Biochemist: How does a small helical binder grip a surface where the few hydrophobic side chains lie among charged and polar ones? That is the problem posed by this site on a helix-turn-helix domain from Clostridium.

The target is: MLDNNTTELDNIINNINSESELDNFIKNTLSPIPKLTFSKYLDSLRISKKIKKSELIANADIHRNYGYQILNGTKNPSRDNVLKLCLACKLSIDESNRCLTLAGFNKLYSKNARDGLIIYFINNGYSVIDANLKLAELELELLGNVE

The starting minibinder, 77 residues long, is: SAAALRAAIEATRRRIAELKRQLDAAREEFRRGKEGLTYDQLENPSPEGRRHTDRVQELQHQLYQALEELRRLKRQQ

Predicted starting complex, target first:
């Protein structure tokens, strides 16, 4: 229900062969789907994992006021801030990639060395601190650098 | 000199380890302070709970800066 069934939607769209079918798809399939934002999706995951807002923001190493603005949707996070929130919220790789997409960023790409490490960190439940310890060891850019 | 750089790297590693120990202790103190609290109390922390959160955030900031310094120093090797 709350899921975005992208594969199902892709299959339907790929088999539309007329504007009449397109109009029906928009009316009957797309329009009823609730619009999901990054902040709403993340907040639902936080609640399901029983993580407090203050705890999430602190563990993500995000400034308190900015963190609350991200969670309530009034500020757009950077890609690194999305990734820090994914680690702090103990999200799966699929949940994390959906967060990235909803926030307007590219999914994690395993052929990028830094992204590959971040996939490993997510899959193994690393904290932001432990992820940054490893990134520093490998002389890669730390999570949380807005540059 | 190479010796001075190695010494700076080692000093930074020691500082990171100490900050990590302080952060672990602060996080444990924060966790213990949550025992027995309701969900509403956790979302609306007391002044003491806010001070614990601020301490954790300060230590995390210092640790981030130390990690950036380590990365900078290792790039000079």
């Amino acid at each position: 229900m709350l899921d975005n069934n992208t594969t199902e939607l892709d299959n339907i769209i790929n088999n539309i062969n007329s504007e009449s079918e397109l109009d029906n798809f928009i009316k009957n399939t797309l329009s009823p789907i609730p619009k999901l934002t990054f902040s709403k999706y993340l907040d639902s995951l936080r609640i399901s994992k029983k993580i407090k807002k203050s705890e999430l923001i602190a563990n993500a190493d995000i400034h308190r006021n900015y963190g609350y603005q991200i969670l309530n949707g009034t500020k757009n996070p950077s890609r690194d801030n999305v990734l820090k929130l994914c680690l702090a919220c103990k999200l799966s790789i699929d949940e994390s990639n959906r967060c990235l997409t909803l926030a307007g960023f590219n999914k994690l790409y395993s052929k990028n060395a830094r992204d590959g490490l971040i996939i490993y960190f997510i899959n193994n439940g690393y904290s932001v601190i432990d992820a940054n310890l490893k990134l520093a060891e490998l002389e890669l850019e730390l999570l949380g650098n807005v540059e | 000199s190479a010796a001075a750089l190695r010494a700076a790297i080692e000093a930074t590693r020691r500082r990171i380890a100490e900050l990590k120990r302080q952060l672990d202790a602060a996080r444990e103190e924060f966790r213990r302070g949550k025992e027995g609290l309701t969900y509403d109390q956790l979302e609306n922390p007391s002044p003491e709970g806010r001070r614990h959160t601020d301490r954790v955030q300060e230590l995390q900031h210092q640790l981030y800066q130390a990690l950036e310094e380590l990365r900078r120093l290792k790039r000079q090797q």

Structural biologist: It has to cover nonpolar surface while leaving polar groups either a partner or access to water. All the structures and binding outcomes here are computed predictions, with no assay behind them. Each trial is compared with the working design, meaning the best variant up to that point.

Biochemist: What does L67→F do, in the binder's third helix?

Structural biologist: Predicted binding is much stronger, and the mutation enters the working design. Leucine rests against target N132 and L133, while phenylalanine also reaches I129 and L142, probably filling this largely hydrophobic patch better. Binder R71, K74 and R75 gain contacts nearby, although K34 loses its salt bridge to target E55 and binder Q57 loses its hold on target A58 and I62.

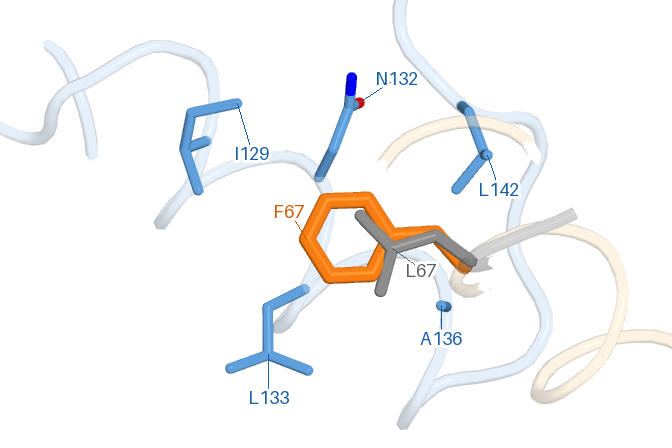
L67→F beside target I129, N132, L133 and L142, with the old side chain gray, the new one orange and target residues blue. In every panel, a dashed line is a polar contact in that particular model; the text counts only contacts that most of the models share.

Biochemist: And Q57→F, earlier in that helix?

Structural biologist: Computed binding goes down, so glutamine stays. By now it only grazes target I62, H63 and R64. The ring settles against I62 and H63, and the binder's K34 salt bridge returns, so the contacts alone don't explain the decline.

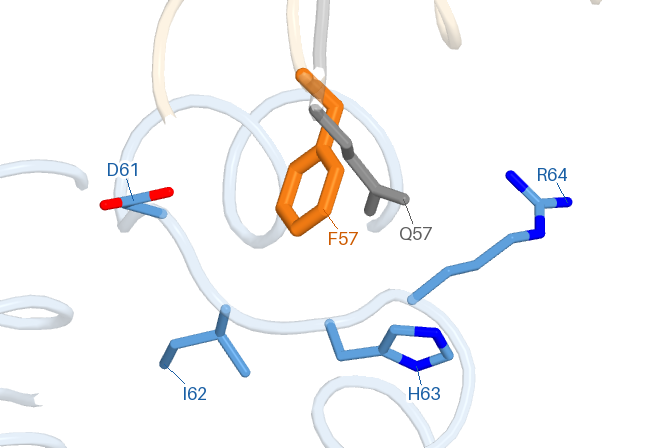
Q57→F with target D61, I62, H63 and R64.

Biochemist: How does R71→Y fare?

Structural biologist: It is far inferior by the score and is dropped. Arginine lies along target A136, E139, L140 and E141, whereas the tyrosine variant cannot be placed reliably on the target. A long, rigid ring may not fit where a flexible chain does.

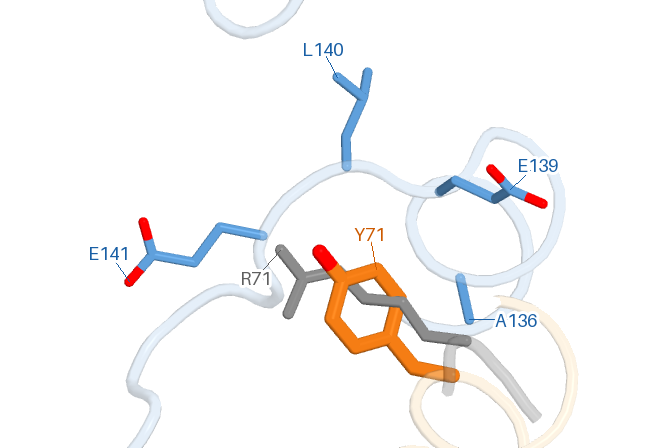
R71→Y with target A136, E139, L140 and E141.

Biochemist: What about the pair E43→R/Y64→H?

Structural biologist: Together they are predicted to destabilize the complex, and neither is kept. Position 43, in the binder's second helix, has no lasting partner with either side chain. In the third helix, tyrosine covers target loop residues L142, G144 and N145; histidine hydrogen-bonds to N145 but leaves G144. This trial alone cannot divide the blame.

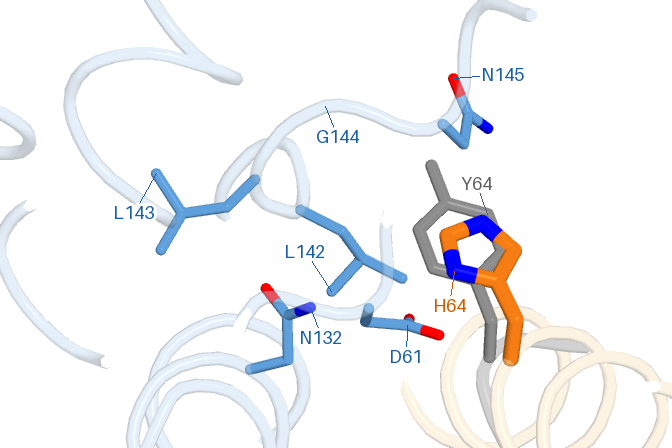
Y64→H, one mutation of the pair, with target L142, G144 and N145.

Biochemist: What happens with F67→W?

Structural biologist: Computed binding goes down sharply, and phenylalanine remains. Its contacts with target I129, N132, L133 and L142 give way to a model with no trustworthy binding arrangement. My inference is that the double ring is too bulky for that space.

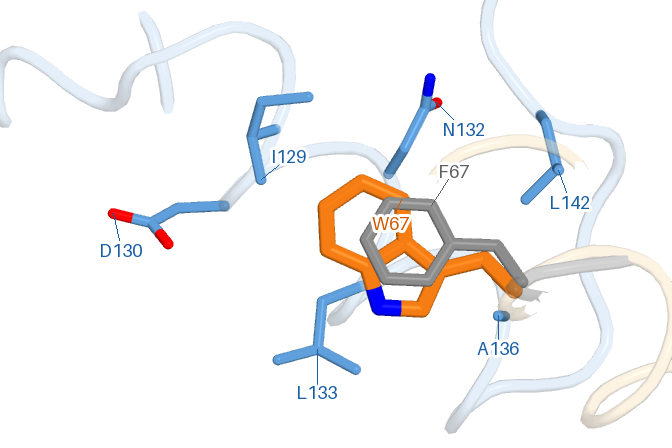
F67→W laid onto the earlier design's pose, with target I129, N132, L133 and L142.

Biochemist: And F67→Y?

Structural biologist: Predicted binding is far weaker, so it is rejected. Again no convincing complex emerges. Tyrosine adds only a hydroxyl, which suggests that the patch around target I129, L133 and L142 lacks either room for that group or a partner to replace the water it sheds.

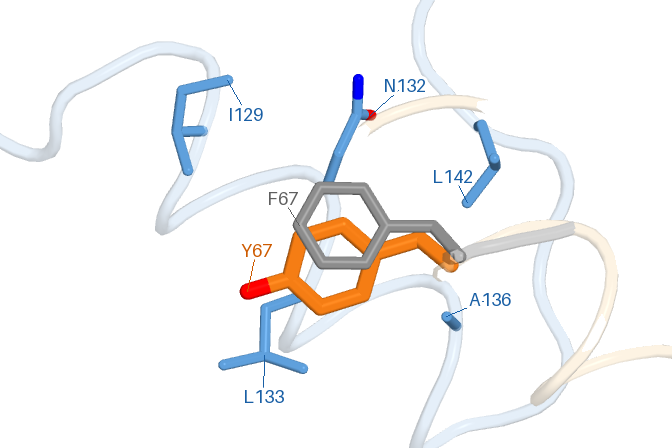
F67→Y superimposed on the earlier design's pose, with target I129, L133, A136 and L142.

Biochemist: What does Y64→H do by itself?

Structural biologist: It is inferior by the score, and tyrosine stays. Histidine retains target L142 but lets go of G144 and N145, so the larger, less polar tyrosine ring seems to cover this loop better. This mutation could account for the earlier pair's decline, leaving the effect of E43→R unknown.

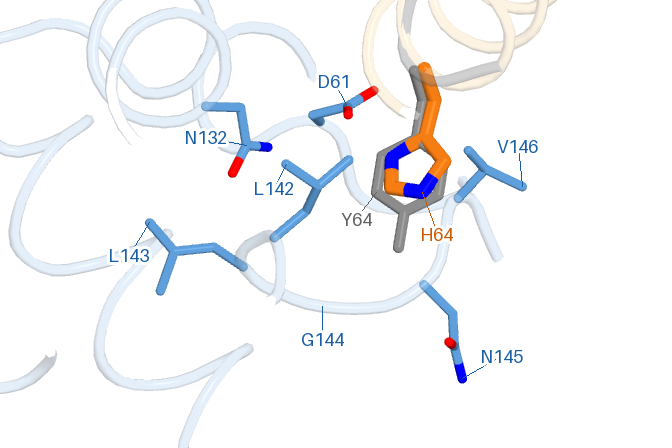
Y64→H with target L142, L143, G144 and N145.

Biochemist: In the binder's first helix, what comes of K20→Y?

Structural biologist: It is predicted to destabilize the complex severely and is discarded. Lysine forms a salt bridge with target D130, which neutral tyrosine cannot reproduce. The variant's placement is too uncertain to tell whether lost charge or added bulk matters more.

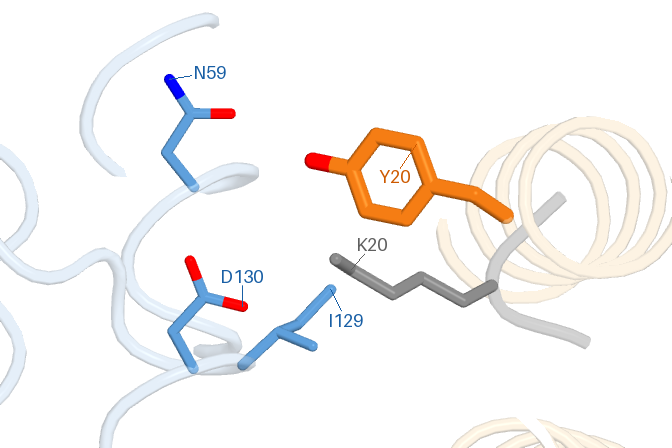
K20→Y with target N59, I129 and D130.

Biochemist: How about R27→K/R71→I?

Structural biologist: Computed binding goes up, and both join the working design. In the first helix, R27 only skims target A58, N59 and I129, while lysine hydrogen-bonds to N59. Isoleucine at 71 keeps target A136 and E139 and trades L140 and E141 for L142, a plausible partner for a compact hydrophobic side chain. Binder E68 leaves that leucine, and F67 gains target A136. Neither mutation can be credited separately.

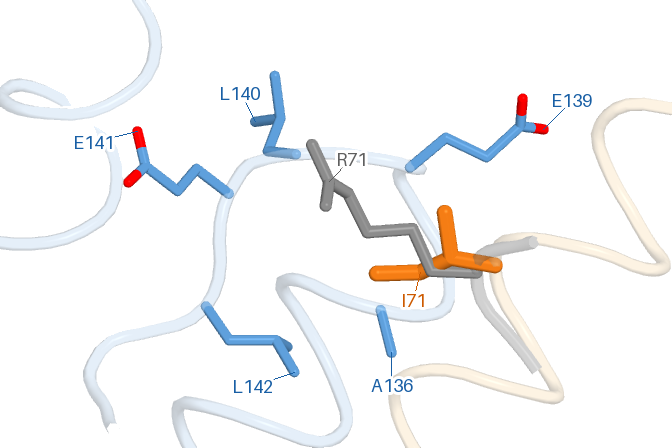
R71→I with target A136, E139, L140, E141 and L142.

Biochemist: What is the result of H61→Y/L63→Y?

Structural biologist: That variant is far inferior by the score, so both are left behind. In the binder's third helix, H61 hardly reaches target N145, while L63 sits against target I129. With two tyrosines, there is no dependable model of the complex. Crowding at I129 is possible, but either mutation could be responsible.

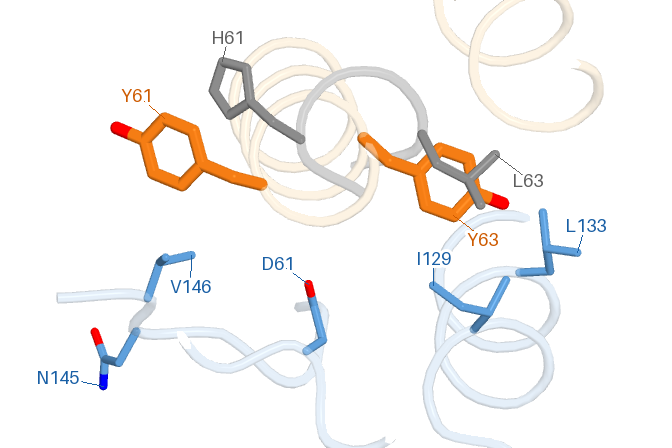
H61→Y/L63→Y with target D61, I129, L133 and N145.

Biochemist: And Y39→E, in the second helix?

Structural biologist: It is predicted to stabilize the complex greatly and is carried forward. Tyrosine has no consistent partner in the working design, and glutamate just brushes target K52 and K53. Elsewhere, binder F30 comes to rest on target S54 and A58, and binder K34 on S54. A negative charge near two lysines may help seat this end of the binder, though such light contact hardly explains so large a gain.

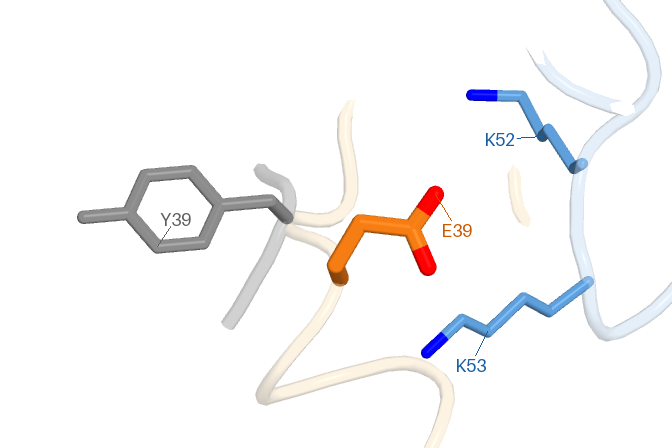
Y39→E with target K52 and K53.

Biochemist: What does K74→R do?

Structural biologist: Predicted binding is weaker, so lysine is retained. Both side chains lie against target E137 and E139, but arginine moves the salt bridge from E137 to E139 and hydrogen-bonds to the E137 backbone. Binder R13 and L70 also lose their contacts with E137. Keeping the charge apparently isn't enough to preserve the arrangement around that glutamate.

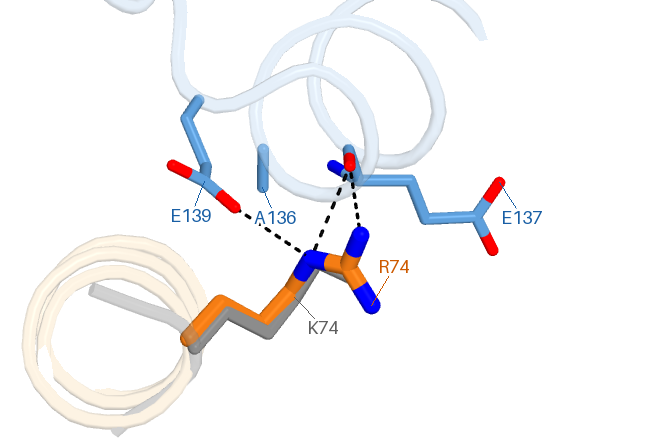
K74→R with target A136, E137 and E139.

Biochemist: How does E43→F compare?

Structural biologist: Computed binding is essentially unchanged, and the working design keeps glutamate. E43 now touches target Y68 and hydrogen-bonds to target N72, with its backbone bonded to target R64. Phenylalanine gives up the N72 bond but preserves the others, which suggests that this bond is dispensable.

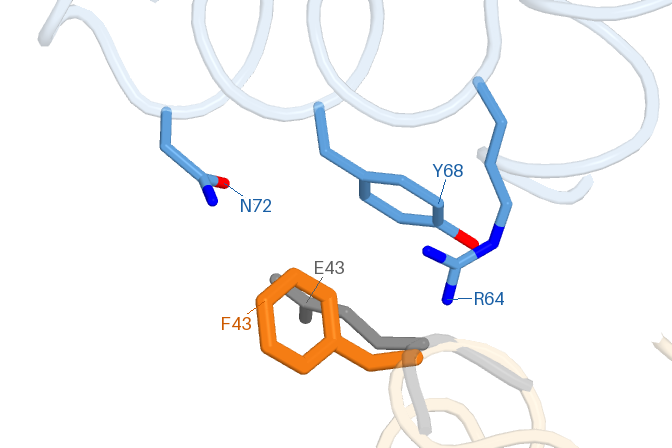
E43→F with target R64, Y68 and N72.

Biochemist: And next door, L42→M?

Structural biologist: The two are about level by the score, so leucine stays. Its backbone hydrogen bond to target R64 is replaced by methionine's contacts with target K52 and S54. One set of interactions seems to be exchanged for another of similar worth.

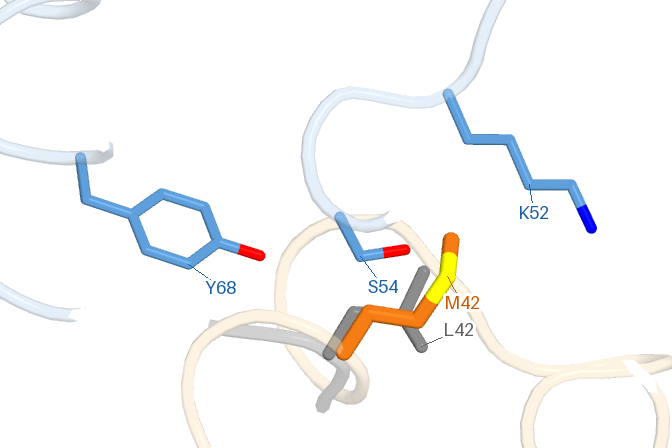
L42→M with target K52, S54 and Y68.

Biochemist: What about F67→I?

Structural biologist: Computed binding goes down steeply, and phenylalanine holds its place. Isoleucine still meets target N132, L133 and L142 but misses I129 and A136, while binder L70 and I71 lose target E137 and E139, respectively. Hydrophobicity alone appears insufficient without the ring's reach and flat shape.

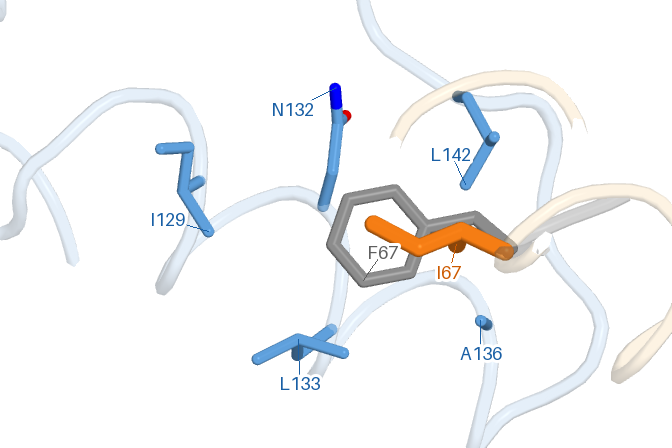
F67→I with target I129, N132, L133, A136 and L142.

Biochemist: What happens with K27→F?

Structural biologist: It is superior by the score and becomes part of the working design. Lysine's hydrogen bond to target N59 gives way to a ring lying over A58 and N59. Covering the alanine methyl may be worth more than an exposed hydrogen bond that competes with water. Binder R50 also no longer sits near the like charge of target R64, which could contribute.

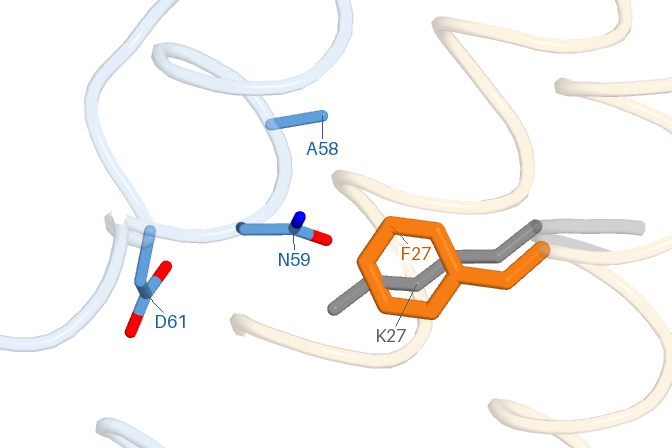
K27→F with target A58, N59 and D61.

Biochemist: How does F27→Y/F67→P turn out?

Structural biologist: Predicted binding is much weaker, and both phenylalanines stay. Tyrosine hydrogen-bonds to target N59 but loses A58. Proline keeps only target L133 from the patch that F67 spans, and it lacks the backbone NH that a helix normally uses. I suspect the proline most, given the other results at 67, but the pair doesn't isolate it.

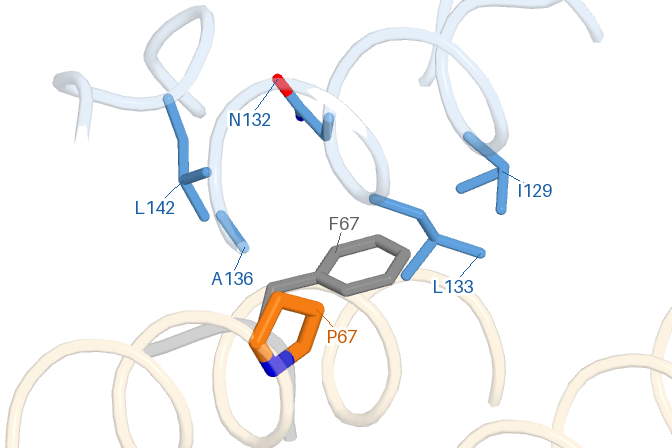
F67→P with target I129, N132, L133, A136 and L142.

Biochemist: And R13→K/Q60→N?

Structural biologist: The pair is predicted to destabilize the complex and is not adopted. In the first helix, lysine fails to maintain arginine's salt bridge to target E137, and binder K74 loses its own bridge there too. In the third, asparagine still touches target D61 but lacks glutamine's hydrogen bond to the target's A58 backbone. Both replacements are shorter, so reach may be the problem, though their separate effects are unknown.

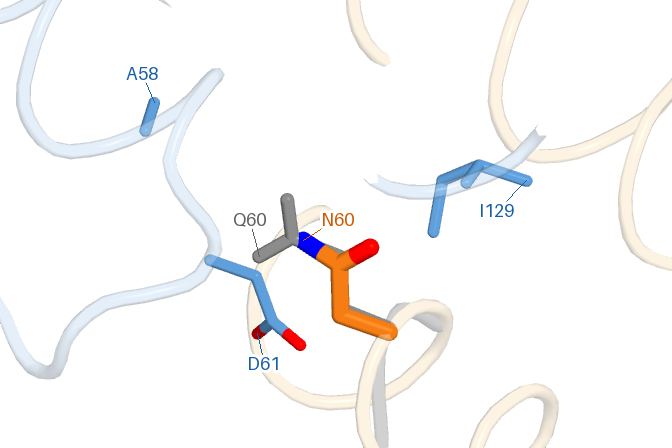
Q60→N with target A58, D61 and I129.

Biochemist: Which design ranks highest overall?

Structural biologist: The one that differs from the start by R27→F/Y39→E/L67→F/R71→I. Its predicted binding is far stronger than the starting design's, and its interface is modelled with confidence.

Its sequence is: SAAALRAAIEATRRRIAELKRQLDAAFEEFRRGKEGLTEDQLENPSPEGRRHTDRVQELQHQLYQAFEELIRLKRQQ

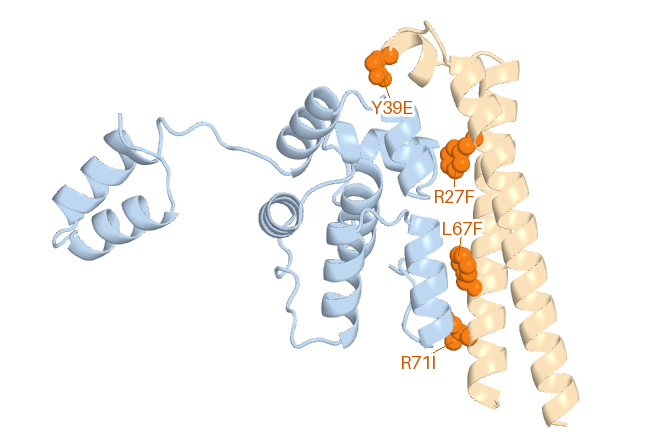
The whole final complex, with the target pale blue, the binder pale orange and the side chains that differ from the start as orange spheres.

Biochemist: So what does this target want from a binder?

Structural biologist: The predictions favor a hydrophobic center built on binder F67, which spans target I129, N132, L133, A136 and L142. Around it, binder L23 and L63 meet target I129, while Y64 and the compact I71 share target L142. A second phenylalanine, at 27, covers target A58 and N59.

They also favor matched polar groups around that center. Binder K20 pairs with target D130, binder R13 and K74 with target E137, and binder Q60 bonds to the target's A58 backbone. An acid suits position 39, where in the final model it forms a salt bridge with target R46 and a hydrogen bond to the K53 backbone. Binder positions 42 and 43 look more tolerant.

The predictions argue against larger, more polar or nonaromatic residues at 67, tyrosine at 20 or 71, phenylalanine at 57 and histidine at 64. They also disfavor paired tyrosines at 61 and 63, and even conservative swaps that disturb the salt bridges to target E137.